The target is the bacterial cold shock-like protein CspG.

Target sequence: MTGTIVRKRDNGYGFIKPDDGGKDVFFHAQSLVEVAFDDLQEGEKVTFDVEQGPKGPAAANVRRA

Starting binder, the first reference: SLSDVERFLSNRYLTRRVKNAIRAVARLFEKGASNPRIPAALRNLHRIIMRRKRQTSDPRALRELDRLKMAAIYLAIEVDRELMAEEAQ

Modelled complex:
């Protein structure tokens, strides 16, 4: 899936707005692949997978698009 | 959830200062889950956790601090999700 970083927080999490629409998907810094959390900026395009967890959908394998 | 963070109040490997930071978050939730001071309190809890991790070499304390850190991050995500939903209205 592709989407855009719409929110990023200093304590290591953020949100992605999917390009297909739908609800924003949270991501944790540990889900990033080949990019540092501090190097991602709000407004950047990413690719990611959506995994279902007990706290709702979460982004995995988050990469720069 | 708040309950996932509050479980750490009985944890034997955490200091009083860490537990007091948890209690500060919980008190703000008593006033409502949309209380605008909750995000700052969660950032303060994060800072206190990280400070304690630098102060100890006890592996059990470090493990419990990491577990608390993750629970607090997930609670912060829940709070931010609610705030983002309110902004969209």
């Amino acid at each position: 899936m592709t989407g855009t970083i719409v929110r990023k927080r200093d304590n290591g999490y953020g949100f992605i707005k999917p390009d297909d629409g739908g609800k924003d998907v949270f991501f944790h810094a540990q889900s990033l692949v080949e990019v540092a959390f501090d190097d991602l900026q709000e407004g950047e395009k990413v690719t990611f997978d959506v995994e279902q967890g007990p706290k709702g959908p979460a982004a995995a394998n988050v990469r720069r698009a | 959830s708040l309950s996932d963070v509050e479980r750490f109040l009985s944890n034997r490997y955490l200091t009083r200062r860490v537990k007091n930071a948890i209690r500060a978050v919980a008190r703000l939730f008593e006033k409502g889950a949309s209380n605008p001071r909750i995000p700052a309190a969660l950032r303060n809890l994060h800072r206190i956790i990280m400070r304690r991790k630098r102060q100890t070499s006890d592996p059990r304390a470090l493990r419990e601090l990491d577990r608390l850190k993750m629970a607090a991050i997930y609670l912060a995500i829940e709070v931010d999700r609610e705030l983002m939903a309110e902004e969209a209205q």

Everything said below about structure and binding, outcomes included, is computed by a structure prediction model; none of it has been measured in a laboratory.

## R81Q + M84A

Both changes sit on the binder's helix 4. In the reference, Arg81 packs against the target's Phe15, and Met84 lies against the target's Arg7, Phe15 and Asp24. How does R81Q + M84A look for binding?

Poor: predicted binding deteriorates, so the reference stays. The model gives no trustworthy placement for Gln81 or Ala84. One likely reason is that both side chains are smaller, leaving less to cover Phe15.

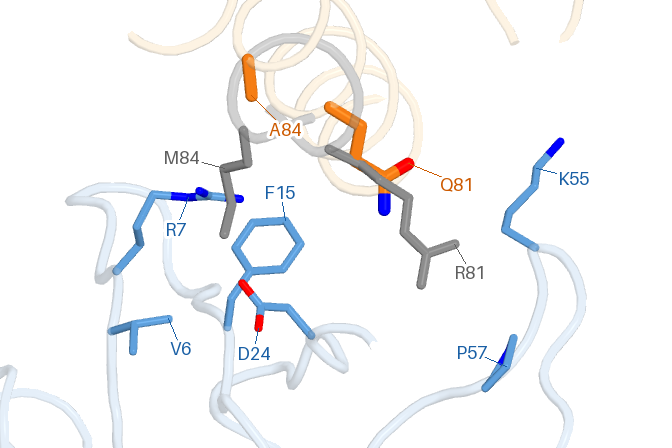
R81Q + M84A near the target's Arg7, Phe15 and Asp24, with the old side chains gray, the new ones orange and the target's residues blue. The close-ups each come from a single predicted structure, whose polar contacts are dashed; a bond that most other predictions lack is treated as absent in the text.

## E78F + D80N

Still on helix 4, Glu78 forms a salt bridge with the target's Lys55. Asp80 does the same with the target's Arg7 and Arg9, and also hydrogen-bonds to Tyr13 and packs on Tyr13 and Phe15. How is the favourability of binding affected by E78F + D80N?

It is predicted to go down. Neither new residue is placed with confidence. The mutant removes two negative charges that face positive target residues, which probably hurts.

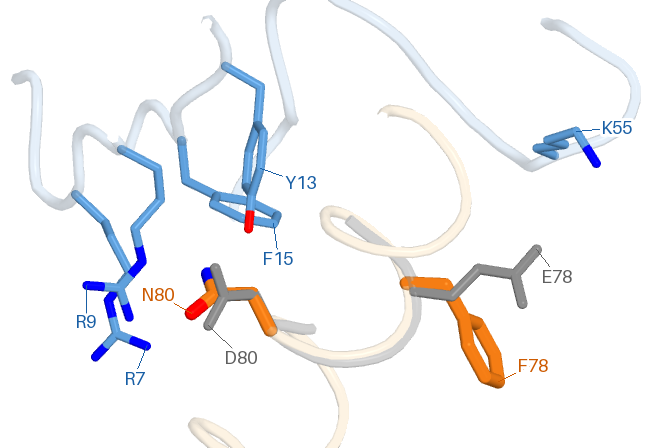
E78F + D80N laid onto the reference pose, near the target's Arg7, Arg9, Tyr13, Phe15 and Lys55.

## D4E + A76P

Asp4, on helix 1, forms a salt bridge with the target's Lys55. Ala76, on helix 4, packs on the target's Tyr13 and hydrogen-bonds to it through its own backbone. Is D4E + A76P tolerated without loss of affinity?

No, the model expects affinity to be lost, and it cannot settle where either new residue goes. D4E keeps the negative charge, so the proline is the likelier suspect: it fits poorly in the middle of a helix. The pair was not separated, though.

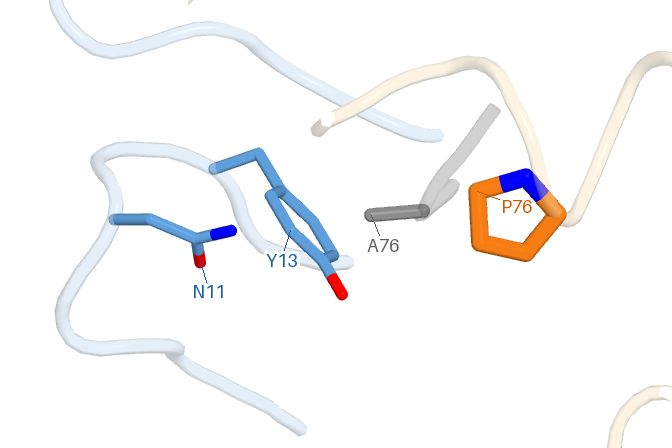
A76P laid onto the reference pose, near the target's Asn11 and Tyr13.

## R12P + P36R + I77A

Arg12, in a loop, and Pro36, on helix 3, have no steady contact with the target. Ile77, on helix 4, packs on the target's Tyr13, Phe15 and Phe26. Does the R12P + P36R + I77A mutant show enhanced affinity over the reference?

Yes, predicted affinity is enhanced, and all three changes carry forward into a new reference. Ala77 still touches the same three aromatics. Nearby, Ile73 now reaches the target's Phe26 and Tyr74 reaches Pro54, while Asp80 loses Phe15. Perhaps the smaller alanine lets its neighbours sit closer, but the three changes came together.

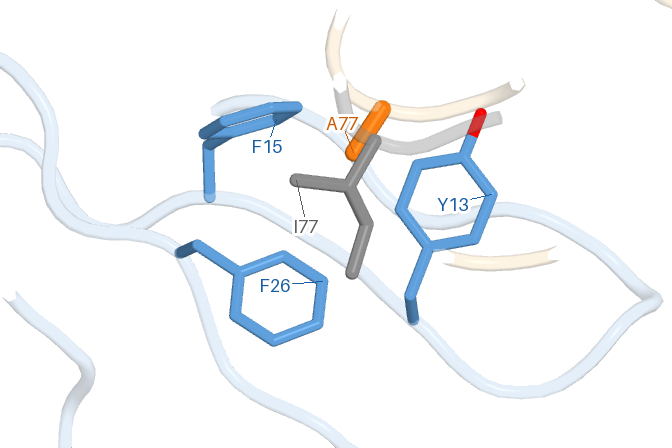
I77A near the target's Tyr13, Phe15 and Phe26.

## D4E + M50K

In the new reference, Asp4 no longer holds a steady contact with the target, and Met50, on helix 3, has none either. Is D4E + M50K worth pursuing for binding?

No, it is predicted to bind worse. Glu4 and Lys50 also make no steady contact, so the interface offers no explanation.

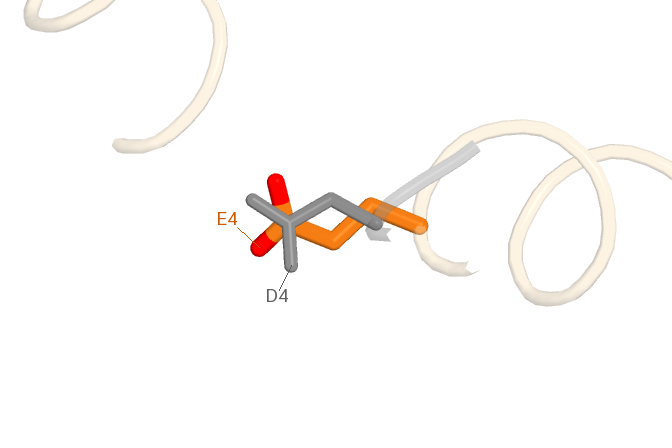
D4E, with no target residue close enough to be drawn.

## A76V + D80N

Ala76 offers its backbone hydrogen bond and packing to the target's Tyr13. Asp80 holds salt bridges with the target's Arg7 and Arg9, and a hydrogen bond to Tyr13. How does A76V + D80N look for binding?

Very poor: predicted binding deteriorates by a large margin, with no reliable position for either new residue. Asparagine is neutral, so it cannot form the salt bridges with the two arginines; the bulkier valine may add to the trouble.

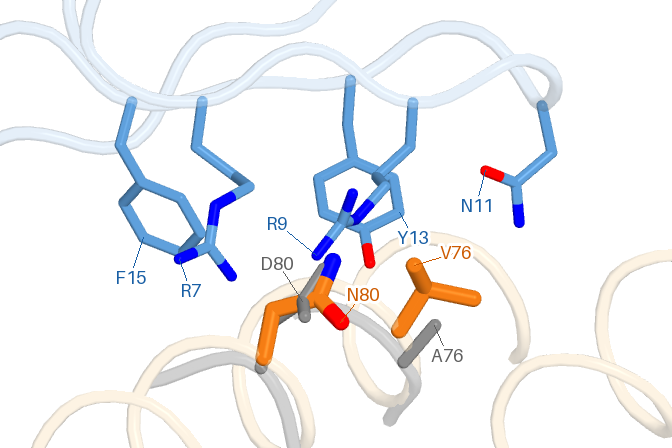
A76V + D80N laid onto the reference pose, near the target's Arg7, Arg9, Asn11, Tyr13 and Phe15.

## Y74Q + M84N

Tyr74 packs on the target's Phe26, Pro54 and Lys55. Met84, further along helix 4, packs on the target's Arg7 and Phe15. How is the favourability of binding affected by Y74Q + M84N?

It goes down sharply, by the model's estimate, and the new side chains cannot be placed with confidence. Both changes put a polar amide where a larger, more greasy side chain met an aromatic target residue, a plausible source of the loss.

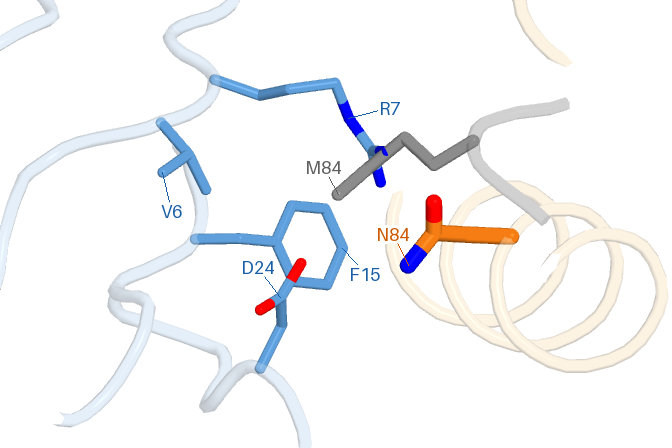
M84N near the target's Arg7, Phe15 and Asp24.

## Y74D + A77I

Tyr74 again starts out against the target's Phe26, Pro54 and Lys55, and Ala77 against Tyr13, Phe15 and Phe26. Is Y74D + A77I tolerated without loss of affinity?

No, a loss of affinity is predicted. Asp74 gains a salt bridge with the target's Lys55 but gives up Phe26 and Pro54. Ile77 keeps its three aromatics, yet Met70 and Ile73 lose His28, and Ile73 also loses Phe26. A small charged residue probably cannot replace the tyrosine's aromatic surface.

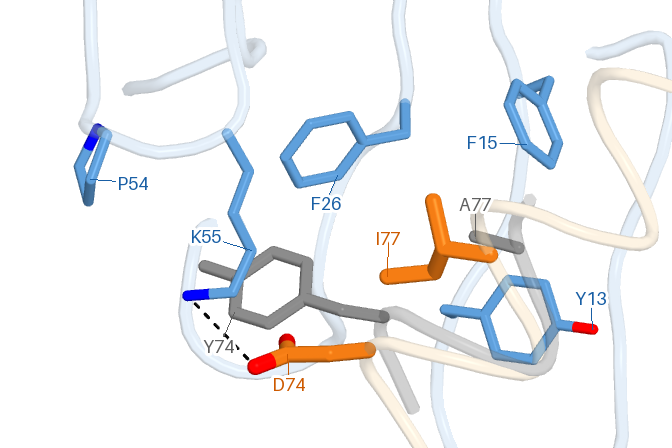
Y74D + A77I near the target's Tyr13, Phe15, Phe26, Pro54 and Lys55.

## S1G + D4E + A24F

Ser1 is in a loop, Asp4 on helix 1 and Ala24 on helix 2. None has a steady contact with the target. Does the S1G + D4E + A24F mutant show enhanced affinity over the reference?

No, predicted affinity is comparable, and the reference stays. The new residues make no steady contact either, which fits the lack of effect.

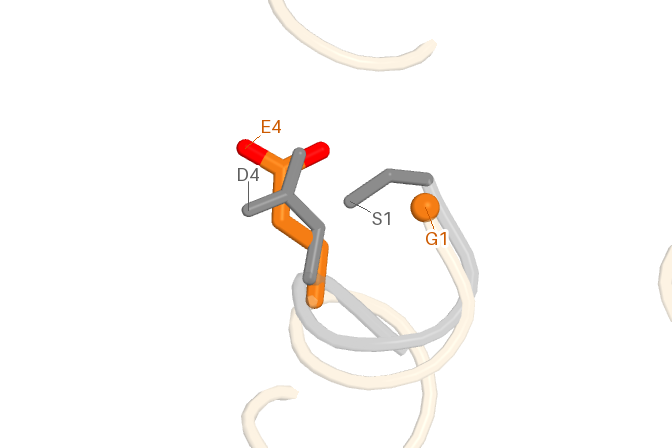
S1G + D4E, with no target residue close enough to be drawn.

## Y74Q + E87Y

Tyr74 covers the target's Phe26, Pro54 and Lys55, while Glu87, near the end of helix 4, forms a salt bridge with the target's Arg7. Is Y74Q + E87Y worth pursuing for binding?

No, it is predicted to bind far worse, and the model is unsure where both new residues sit. The mutant gives up an aromatic ring at one position and a negative charge at the other; either could matter.

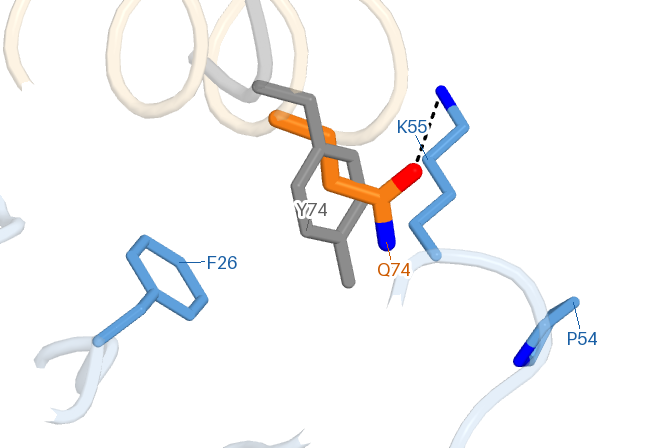
Y74Q near the target's Phe26, Pro54 and Lys55.

## I73V + A77V

Ile73 packs on the target's Tyr13, Phe26 and His28. Ala77, one helical turn on, packs on Tyr13, Phe15 and Phe26. How does I73V + A77V look for binding?

Poor; binding is predicted to deteriorate. Val77 keeps all its contacts, but Val73 holds only Tyr13. Valine is shorter than isoleucine, which may be why it misses Phe26 and His28.

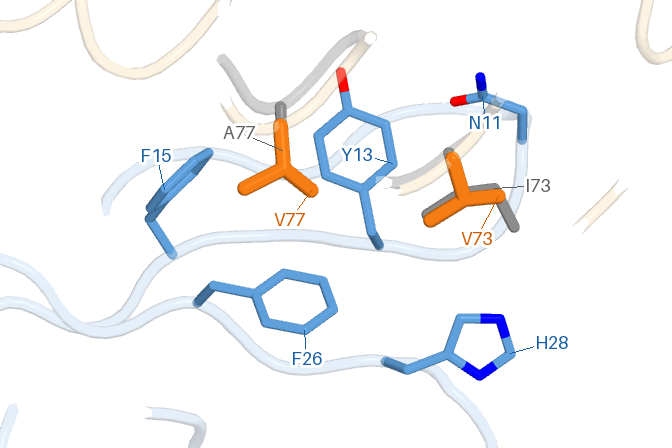
I73V + A77V near the target's Tyr13, Phe15, Phe26 and His28.

## D4E + P39L

Neither Asp4, on helix 1, nor Pro39, on helix 3, has a steady contact with the target. How is the favourability of binding affected by D4E + P39L?

It goes up by a large margin in the prediction, and both changes carry forward into a new reference. Glu4 now forms a salt bridge with the target's Lys55, Leu39 lightly brushes Arg9 and Tyr13, and Asp80 adds packing on Arg7. Glutamate's extra length may help it reach the lysine. Since D4E brought no gain in earlier company, P39L may matter too, but it was never tried alone.

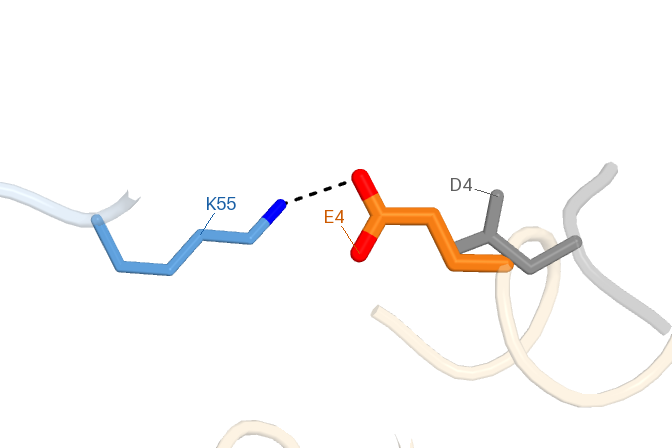
D4E near the target's Lys55.

## H46Y + D80Q

His46, on helix 3, packs on the target's Asn11. Asp80 holds its salt bridges with Arg7 and Arg9, and its hydrogen bond to Tyr13. Is H46Y + D80Q tolerated without loss of affinity?

No, a large loss is predicted. Tyr46 still packs on Asn11. Gln80 keeps a hydrogen bond to Arg9 and packs on Tyr13 and Phe15, but being neutral it loses both salt bridges, the likelier reason.

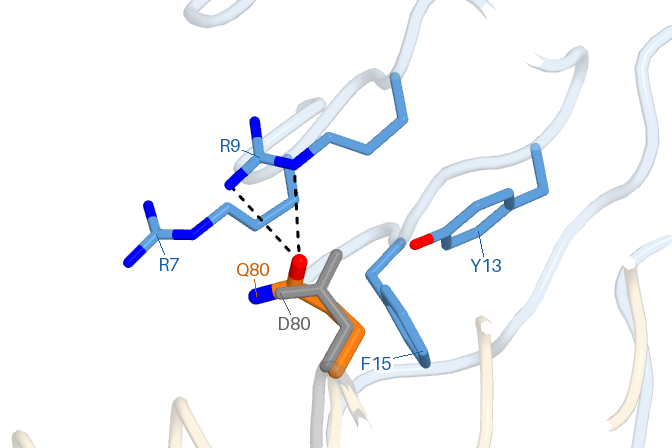
D80Q near the target's Arg7, Arg9, Tyr13 and Phe15.

## R81Y + E87D

Arg81 packs on the target's Phe15 and hydrogen-bonds to the backbone of Asp24. Glu87 forms a salt bridge with Arg7. Does the R81Y + E87D mutant show enhanced affinity over the reference?

No, predicted affinity is greatly diminished. Tyr81 keeps Phe15 but not the hydrogen bond, and Asp87 only grazes Arg7, perhaps because it is shorter. The bridge from Glu4 to Lys55 also disappears.

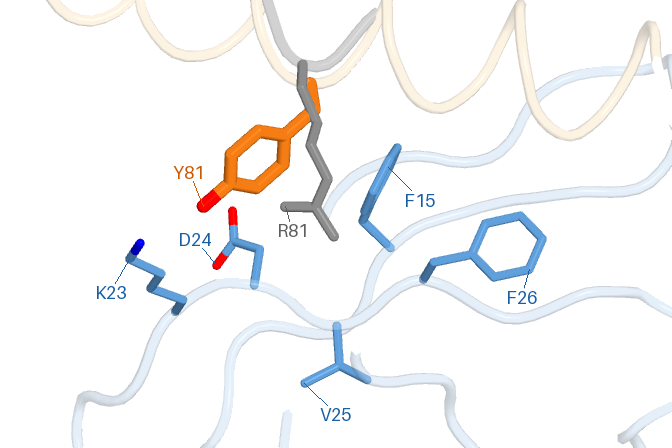
R81Y near the target's Phe15, Asp24 and Phe26.

## E4Q + R43A + Y74D

Glu4 bridges to the target's Lys55, Arg43 on helix 3 bridges to Asp10, and Tyr74 packs on Phe26, Pro54 and Lys55. Is E4Q + R43A + Y74D worth pursuing for binding?

No, it is predicted to bind far worse. Gln4 and Ala43 have no steady contact, and Asp74 keeps only Lys55, through a salt bridge. Two charged partners and an aromatic one are gone, which probably outweighs the new bridge.

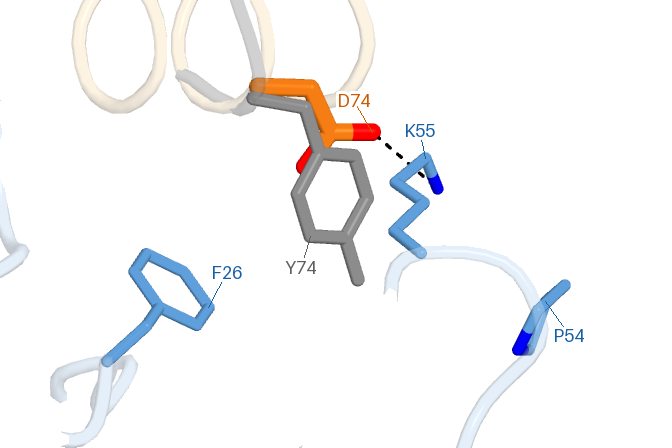
Y74D near the target's Phe26, Pro54 and Lys55.

## E4K + I73L + M84G

Glu4 bridges to the target's Lys55, Ile73 packs on Tyr13, Phe26 and His28, and Met84 packs on Arg7 and Phe15. How does E4K + I73L + M84G look for binding?

Very poor, with a large predicted deterioration. Leu73 keeps all three contacts. Lys4 has none, as expected when like charge meets Lys55, and Gly84, lacking a side chain, barely reaches Arg7. Those two losses are the likelier causes.

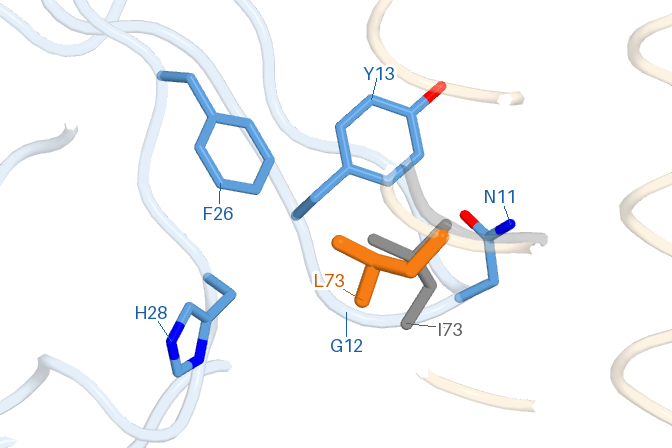
I73L near the target's Tyr13, Phe26 and His28.

## M70S + R81Y

Met70, early on helix 4, packs on the target's His28. Arg81 packs on Phe15 and hydrogen-bonds to the backbone of Asp24. How is the favourability of binding affected by M70S + R81Y?

It is predicted to go down sharply. Ser70, small and polar, loses His28. Tyr81 stays on Phe15 without the hydrogen bond, and Glu4 again loses Lys55. The two changes cannot be told apart here.

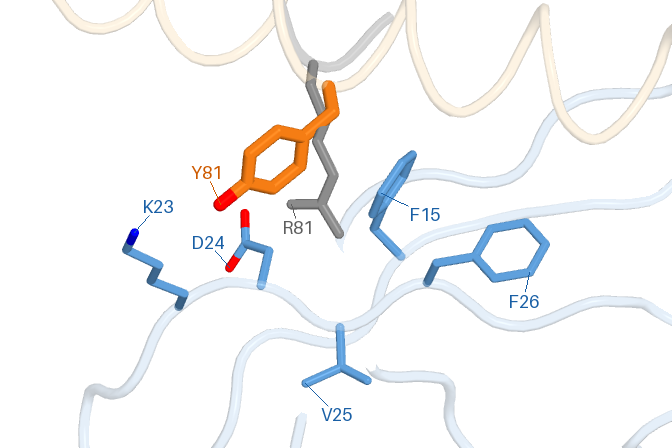
R81Y near the target's Phe15, Asp24 and Phe26.

## E4Y + L83Y

Glu4 bridges to the target's Lys55, while Leu83, on helix 4, only skims Arg7 and Arg9. Is E4Y + L83Y tolerated without loss of affinity?

No, affinity is predicted to fall. Tyr83 touches as little as leucine did. Tyr4 packs on Lys55 but, uncharged, cannot form the salt bridge. Arg43 also loses its bridge to Asp10.

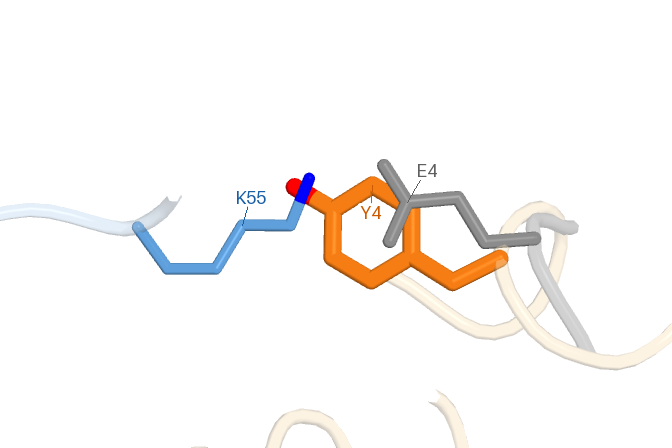
E4Y near the target's Lys55.

## The best design

The overall best is the last reference, which carries R12P + P36R + I77A and D4E + P39L. It is predicted to bind far better than the starting binder.

Final binder: SLSEVERFLSNPYLTRRVKNAIRAVARLFEKGASNRRILAALRNLHRIIMRRKRQTSDPRALRELDRLKMAAIYLAAEVDRELMAEEAQ

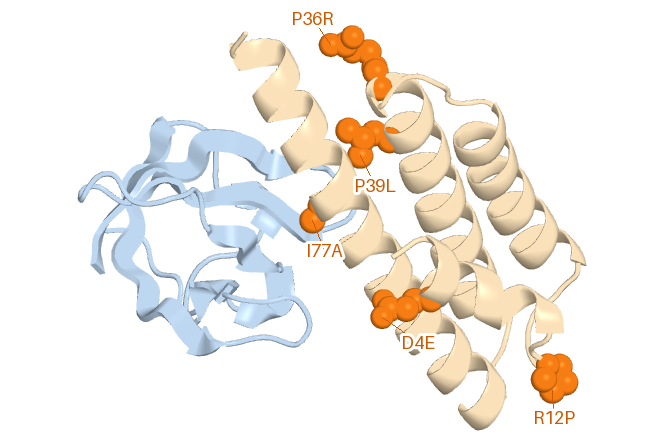
The whole complex, with the target pale blue, the binder pale orange and the side chains that differ from the start shown as orange spheres.

## What this target wants from a binder

The predictions favor a helix 4 that carries most of the interface. Its middle wants greasy and aromatic side chains against Tyr13, Phe15, Phe26 and His28: Met70, Ile73, Tyr74 and Met84. Polar or smaller replacements there always came in mutants predicted to be worse. At 77, small alanine looks sufficient, and refilling the spot with valine or isoleucine came with losses, though always alongside another change. Ala76 is best left alone.

The target's positive residues call for negative partners: Asp80 for Arg7 and Arg9, Glu87 for Arg7, and Glu4 for Lys55. Neutral stand-ins at 80 fail in every mutant tried. Glu4 pays off only alongside Leu39, so the two are best kept together. Positive charge suits two places: Arg43 facing Asp10, and Arg81, which packs on Phe15 and hydrogen-bonds to Asp24's backbone.

What to avoid is trading Tyr74's ring for a charge or an amide, neutralizing the acids that face Arg7, Arg9 and Lys55, and putting proline into helix 4. Most changes were tested in company, so these are leanings about whole mutants more than verdicts on single residues.